Editing a minibinder against an MD-2-related lipid-recognition protein

The target is an MD-2-related lipid-recognition domain-containing protein from Anura, or one domain of it.

Target sequence: MKNFVIFLIISQLLFPGEMKEWPTHTICKTEEVEAYYKSCDPMQDAGLSMDPCYRSLGKRLMAKIGVILRQDINLLYMNSRIGYNGVYLFHEEKTLCEKTAPKFSFCGKKKGEFVLYNHSVKIGGPSLPKGEYFINLELINENNYIIACVNFTVYSHPTV

Starting binder: LPDGMTKEELVELLKENGLLGPFDFPEEPIDPNSPWAREMRRRIKRLHKEYMGEPLESNFDDD

Structure prediction before any mutation:
Amino acid sequence: MKNFVIFLIISQLLFPGEMKEWPTHTICKTEEVEAYYKSCDPMQDAGLSMDPCYRSLGKRLMAKIGVILRQDINLLYMNSRIGYNGVYLFHEEKTLCEKTAPKFSFCGKKKGEFVLYNHSVKIGGPSLPKGEYFINLELINENNYIIACVNFTVYSHPTV
Amino acid sequence: LPDGMTKEELVELLKENGLLGPFDFPEEPIDPNSPWAREMRRRIKRLHKEYMGEPLESNFDDD
Repeated sequence: MKNFVIFLIISQLLFPGEMKEWPTHTICKTEEVEAYYKSCDPMQDAGLSMDPCYRSLGKRLMAKIGVILRQDINLLYMNSRIGYNGVYLFHEEKTLCEKTAPKFSFCGKKKGEFVLYNHSVKIGGPSLPKGEYFINLELINENNYIIACVNFTVYSHPTV
Repeated sequence: LPDGMTKEELVELLKENGLLGPFDFPEEPIDPNSPWAREMRRRIKRLHKEYMGEPLESNFDDD
């Protein structure tokens, strides 16, 4: 008993910041769809919000995404992983920023800048099969440094 | 897998809906000085200080 209590006290003193997780944020919560995100970047929470989804289910919605750069992004790579009902389905690697033909306005931004991106997404309605979706997105720059990391959880309960 | 759907079909559907990644559709710019943008970066900095104990370094003025 004494050793257990001492262990708990020491554990709290040694790892206070390391044990913290970024908060889970609600993107959307309706009868048909629930969507949440949490940063998996140990150094920064992720900025994401979407206009009220309860009036726009089945239509494209604009999600706003923001991050403060901790390093430059001259090159930027995205790793995506997706699971459905607890089963791994797919992963993909994409190059978002290249040296010679930057596709996006955030390419070439520098450490300390706040970068923003609008993303069009369609959630809810008959287009998204019933189930639980897990999506991990990880963005890495030319130095193999995590620029952003986000875990999404989406629960789809379509009525039709 | 959903009824009658292959893995490849589900992945394609999720891409169509924008769920696999944000960068499959044309970019629309956001005003970096909009009230939403200012509130969002303020929230990110506040949570960073609360969770990490240090301010997040940036090159813009705090709002």

Nothing here was measured in a lab: the structures and all outcomes are computed predictions.

How does the binder mutant K7F/N17Y/F23M/F25A compare with the template, the best design so far and for now the starting binder? Lys7 touches the target's Leu89, Asn17 its Lys122 and Ser127, Phe25 its Arg60 and Tyr117, and Phe23 a hydrophobic cluster including its Met78, Leu96 and Phe104.

Result: Predicted binding is about the same, so the template stays. Phe7 moves to the target's Phe90 and Tyr17 adds its Leu128, while Met23 keeps part of the cluster and Ala25 loses contact. Gains and losses may cancel.

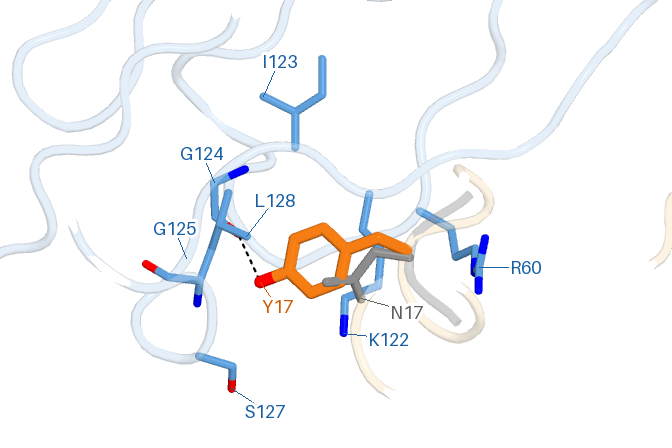
N17Y near the target's Lys122, Ser127 and Leu128, with the old side chain gray, the new one orange and target residues blue. Throughout, dashed lines are the polar contacts of just the one model drawn; a bond that most other predictions lack is treated as absent in the text.

What does E27L/R41K/L56A/E57D do? Glu27 hydrogen-bonds to the target's Ser105, Arg41 rests on its Phe114, Leu56 lies against its Gln44, Ile68 and Arg70, and Glu57 pairs with its Lys111.

Result: The modelled interaction gets weaker. Leu27 trades hydrogen bonds for packing and Lys41 keeps its partner, but Ala56 and Asp57 lose steady contact. Those shorter side chains may no longer reach the target.

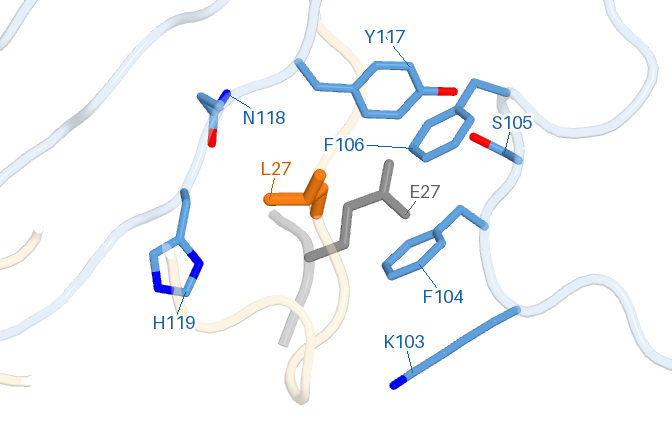
E27L with the target's Phe104, Ser105, Tyr117 and His119.

How does L1V/F25I/Y51H/S58P fare? Leu1 and Ser58 only graze the target. Phe25 contacts its Arg60 and Tyr117, and Tyr51, in the binder's second helix, covers target residues Lys20 to Pro23.

Result: Predicted binding is weaker. Ile25 shifts to the target's Ser120, and the smaller His51 misses its Pro23. Pro58 gains packing, but neighboring Asn59 loses a backbone hydrogen bond to the target's Gly112, perhaps because proline constrains the loop.

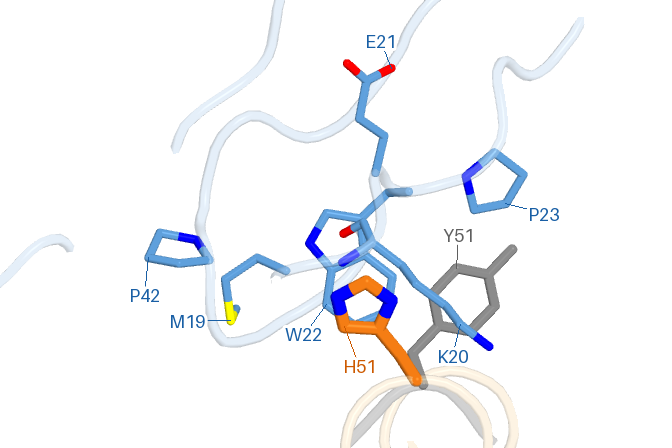
Y51H beside the target's Lys20, Glu21, Trp22 and Pro23.

What follows from V11A/N17F/P22S/E27Y? Val11 touches the target's Phe90, Asn17 its Lys122 and Ser127, Pro22 its Tyr117, His119 and Leu137, and Glu27 its Ser105.

Result: The modelled interaction holds level. Ser22 gives up proline's contacts, but Ala11 still meets the target's Phe90, Phe17 gains its Leu128 and Tyr27 its Phe104. The new aromatic packing may offset the losses.

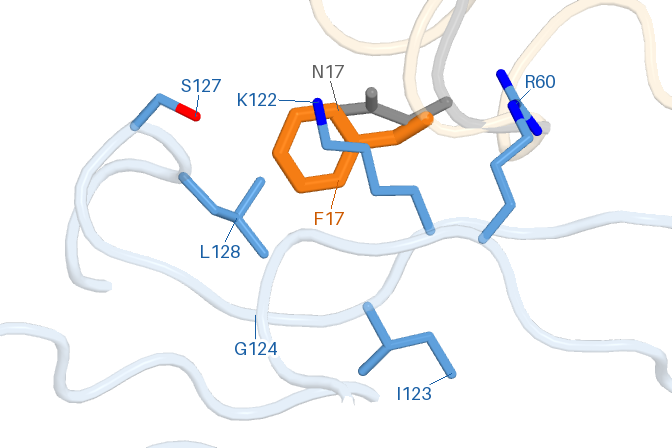
N17F with the target's Lys122, Ser127 and Leu128.

What about N17H alone? Asn17, ending the binder's first helix, hydrogen-bonds to the backbone of the target's Lys122 and Ser127.

Result: Predicted binding hardly moves. His17 bonds to both residues and also leans on the target's Leu128. This spot seems to accept rings without clearly rewarding them.

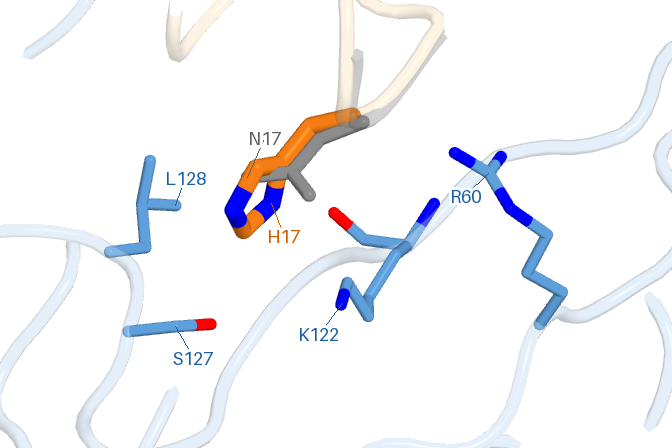
N17H near the target's Lys122, Ser127 and Leu128.

What effect does K7R have? Lys7, early in the first helix, lies on the target's Leu89 and hydrogen-bonds to its backbone.

Result: The modelled interaction is essentially unchanged. Arg7 makes the same contacts, as suits another long, positively charged hydrogen-bond donor.

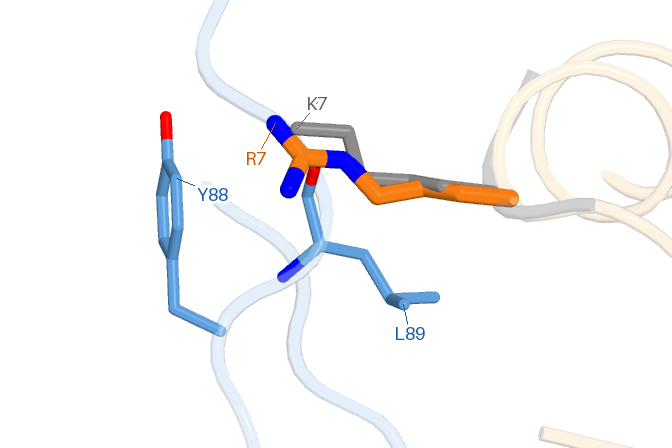
K7R beside the target's Tyr88 and Leu89.

Where does L10F/V11Y/N17H/F60Y land? Leu10 touches the target's Tyr84 and Leu89, Val11 its Phe90, Asn17 its Lys122 and Ser127, and Phe60, in the binder's tail, its Ile68 and Phe114.

Result: Predicted binding is stronger, and this mutant becomes the template. Phe10 adds the target's Tyr133, Tyr11 hydrogen-bonds to its Glu92, His17 adds its Leu128, and Tyr60 bonds to its Phe114 backbone. Since N17H alone was neutral, the added aromatic surface and hydroxyls probably matter, though their shares are unknown.

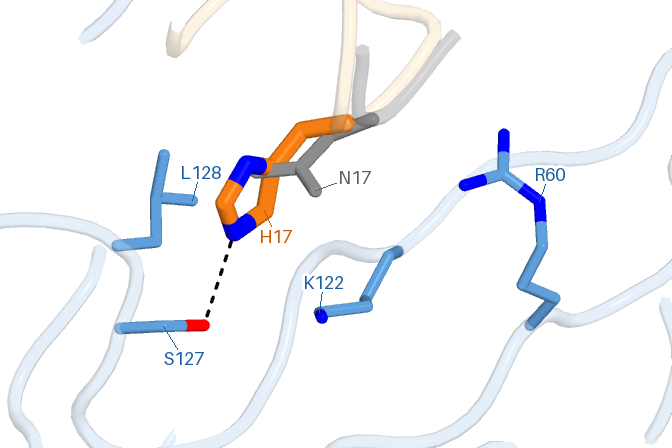
N17H with the target's Arg60, Lys122, Ser127 and Leu128.

How does K7L/F23L/P26S/S58G compare? In this template, Lys7 contacts the target's Leu89 and Phe90, Phe23 its Met78, His119 and Leu137, and Ser58 its Ile68. Pro26 makes little contact.

Result: This mutant's predicted binding is weaker. Leu7 cannot donate lysine's hydrogen bond, Leu23 swaps the target's Leu137 for Leu96, Ser26 stays peripheral and Gly58 lets go. Poorer filling of the cluster or looser loops could be responsible.

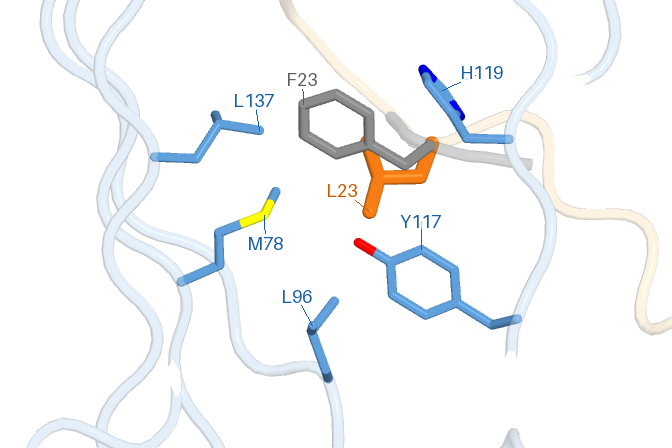
F23L among the target's Met78, Leu96, His119 and Leu137.

What happens with F25L? Phe25, in the loop between the helices, now sits against the target's Phe104, Phe106 and Tyr117.

Result: No real change appears in predicted binding, although Leu25 only skims the target. The ring's contacts vary between models, so they may contribute little.

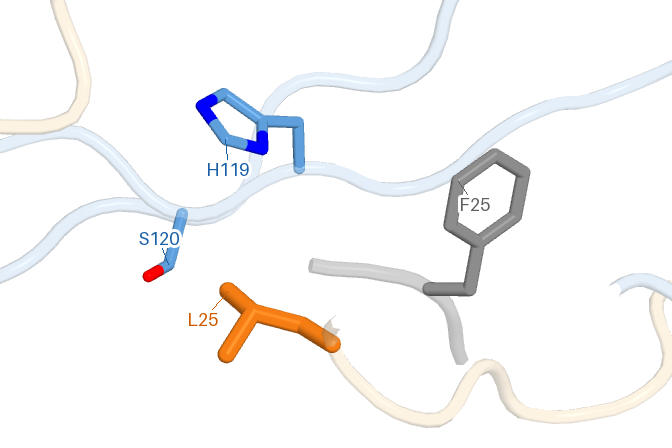
F25L near the target's His119 and Ser120, with the old binder laid onto the new pose.

And P22I? Pro22, in the same loop, now only brushes the target's Lys94 and His119.

Result: The modelled interaction gets stronger, and Ile22 enters the template. Its backbone hydrogen-bonds to the target's Tyr117, Phe23 contacts more of the cluster, and His17 shifts from the target's Lys122 to Pro126. Serine here brought no gain within its mutant, so the branched side chain may help the loop settle, beyond simply removing proline.

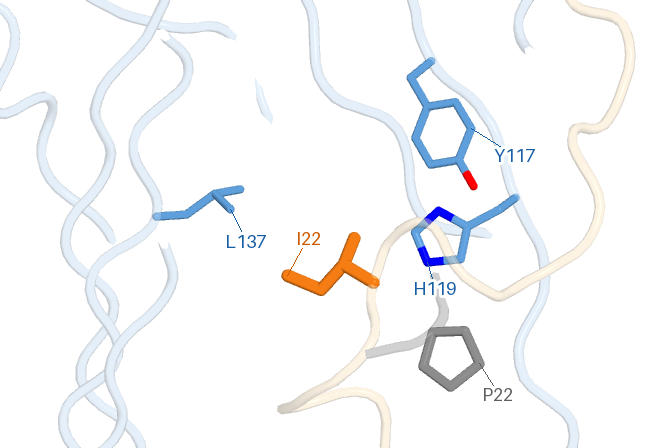
P22I near the target's Tyr117, His119 and Leu137, with the old binder laid onto the new pose.

What comes of E16K/L19S/F23D/L47E? Glu16 bonds to the target's Gly125 backbone, and Leu19 nestles against its Leu128, Tyr133 and Ile135. Phe23 fills the cluster, while Leu47 touches the target's Trp22, Pro23 and Asp45.

Result: Predicted binding is far weaker. Lys16 bonds to the target's Arg60 through its backbone, Ser19 loses nearly all packing, and Asp23 abandons the cluster for a salt bridge with the target's Lys94. Glu47 sits by the like-charged target Asp45. Lost hydrophobic burial and charge repulsion probably add up.

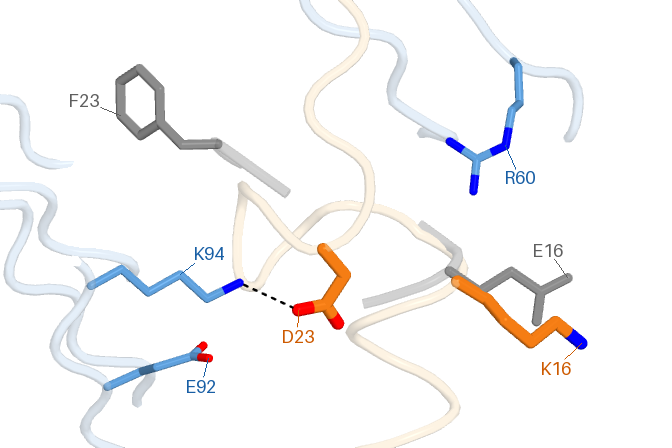
F23D and E16K with the target's Arg60, Glu92 and Lys94, the old binder laid onto the new pose.

How does L19M/E28D/R43G/M52F perform? Leu19 touches the target's Leu128, Tyr133 and Ile135, and Glu28 bonds to its Asn118 and Ser120. Arg43 engages its His25, Tyr37, Asp45 and Ala46, and Met52 its Trp22 and Met43.

Result: The modelled interaction stays about even, and the template is kept. Met19 and Phe52 preserve hydrophobic packing, Asp28 retains only the target's Asn118, and Gly43 loses everything. The contacts do not explain why losing arginine's network costs so little.

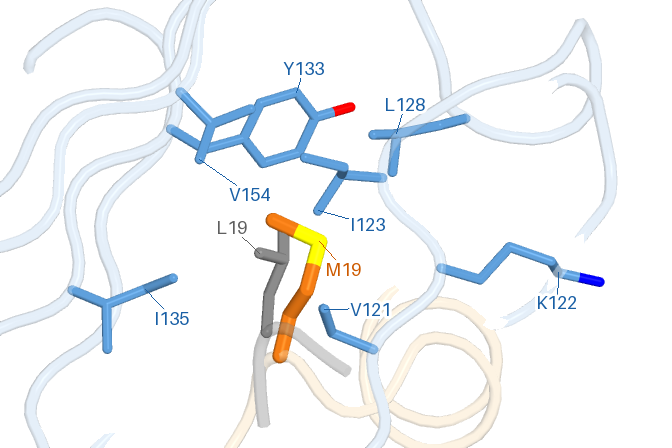
L19M among the target's Leu128, Tyr133, Ile135 and Val154.

What does Y11H/L13W/L19M/K45R bring? Tyr11 contacts the target's Phe90 and Glu92, Leu13 its Pro126 and Pro129, Leu19 the patch around its Tyr133, and Lys45 its Ile68.

Result: Weaker binding is predicted. Trp13 and Arg45 keep the same partners, but His11 loses the target's Glu92 and Met19 holds only its Leu128. Because Met19 was tolerated before, the lost hydrogen bond or crowding by tryptophan, which may displace His17, seems the likelier cause.

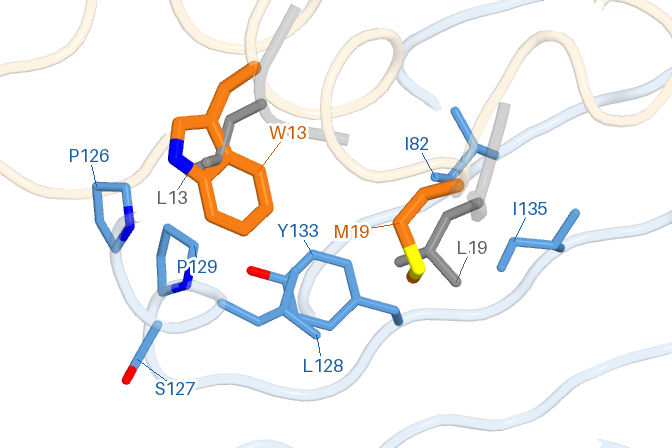
L19M and L13W near the target's Pro126, Leu128, Pro129 and Tyr133.

How does I30E turn out? Ile30, in the connecting loop, lies on the target's Lys64, Leu116 and Asn118.

Result: Predicted binding is comparable, so Ile30 stays. Glu30 keeps the target's Leu116 and hydrogen-bonds to its Ser105, apparently an even exchange of packing for polar contact.

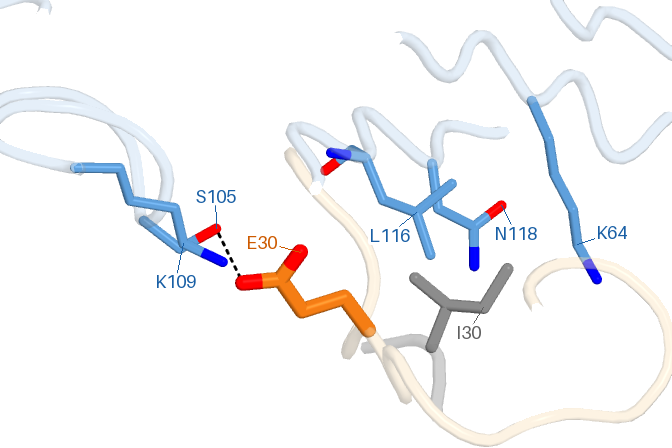
I30E with the target's Lys64, Ser105, Leu116 and Asn118.

What about K7R/I30E/P32V/M52F together? Lys7 contacts the target's Leu89 and Phe90, Ile30 its Lys64, Leu116 and Asn118, and Met52 its Trp22 and Met43. Pro32 just reaches its Leu116.

Result: The modelled interaction gets stronger, and all four edits join the template. Arg7 and Phe52 keep their partners and Val32 stays marginal, while Glu30 retains isoleucine's packing and forms a salt bridge with the target's Lys64. K7R and I30E were each neutral alone, so replacing Pro32 may let Glu30 adopt this position, though no mutant isolates that.

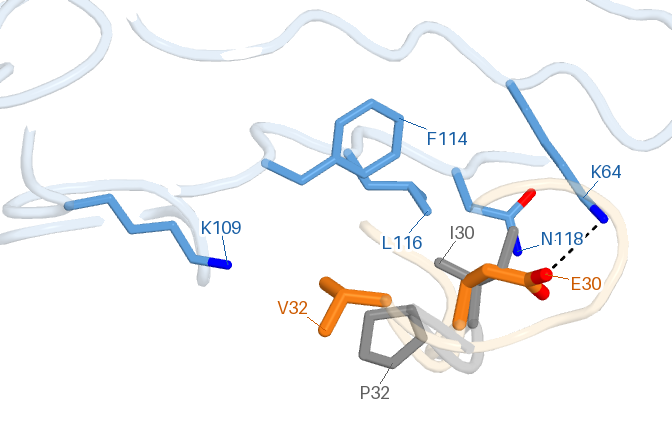
I30E and P32V near the target's Lys64, Phe114 and Leu116.

What is the effect of L13V? Leu13, on the first helix, rests against the target's Pro126 and Pro129.

Result: Predicted binding remains much the same. Val13 makes only faint contact, but Met5 picks up the target's Pro129, which may compensate.

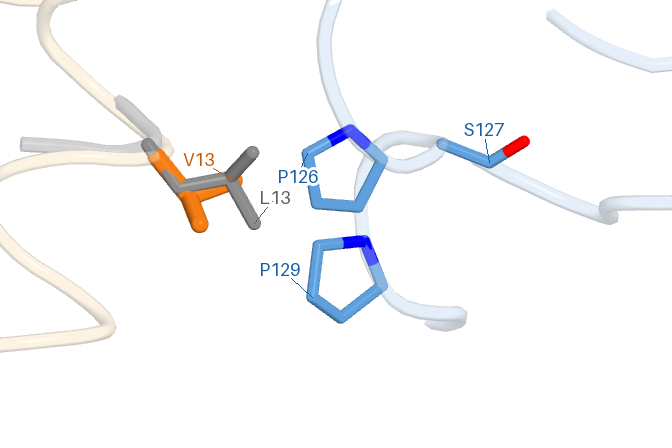
L13V beside the target's Pro126, Ser127 and Pro129.

How does M5K/F23T/L47Y/Y60F fare? Met5 grazes the target's Pro129 and Phe23 fills the cluster. Leu47 touches the target's Trp22, Pro23 and Asp45, and Tyr60 packs against its Phe114 and bonds to that residue's backbone.

Result: The modelled interaction gets weaker. Lys5 and Tyr47 keep similar contacts, but Phe60 lacks the hydrogen bond and Thr23 hardly engages the cluster. Threonine is probably too small and polar for that site.

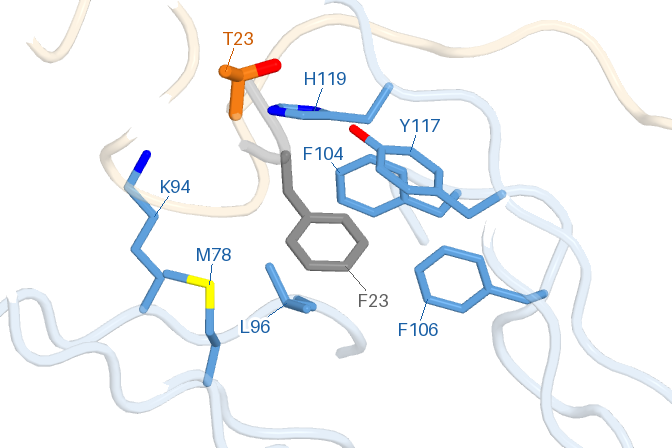
F23T with the target's Met78, Leu96, Phe104, Phe106 and Tyr117.

The best design carries K7R/L10F/V11Y/N17H/P22I/I30E/P32V/M52F/F60Y. Its modelled interface is confident, and its predicted binding is far stronger than the starting binder's.

Final binder: LPDGMTREEFYELLKEHGLLGIFDFPEEPEDVNSPWAREMRRRIKRLHKEYFGEPLESNYDDD

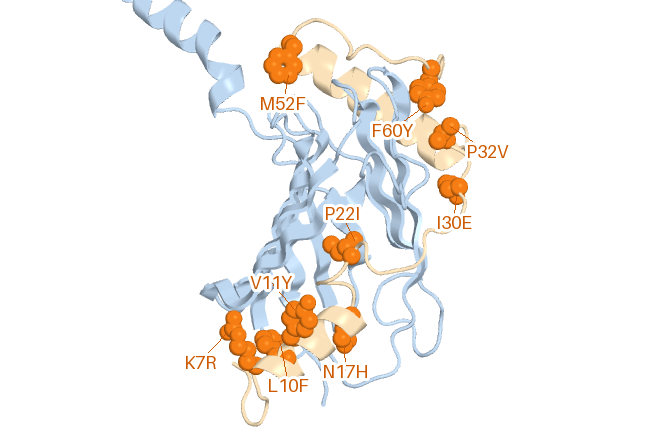
The final complex, with the target pale blue, the binder pale orange and side chains that differ from the start as orange spheres.

What does this target want? The predictions favor a large hydrophobic side chain at binder position 23, among the target's Met78, Leu96, Phe104, Phe106 and Tyr117. Phenylalanine fills it best, and methionine was tolerated in one mutant. They also favor isoleucine at 22, the clearest single-edit gain, and leucine or methionine at 19.

Other preferences come from grouped edits and are less certain: phenylalanine at 10, tyrosines at 11 and 60 that both pack and hydrogen-bond, and glutamate at 30 facing the target's Lys64, accompanied by valine at 32. Binder residues 47, 51 and 52 supply hydrophobic or aromatic cover around the target's Trp22. Positions 7, 17 and 25 appear more forgiving.

The predictions argue against small polar or charged residues at 19 and 23 and an acid facing the target's Asp45. Shortening the tail's side chains at 56 and 57, or placing proline or glycine at 58, also accompanied weaker predicted binding.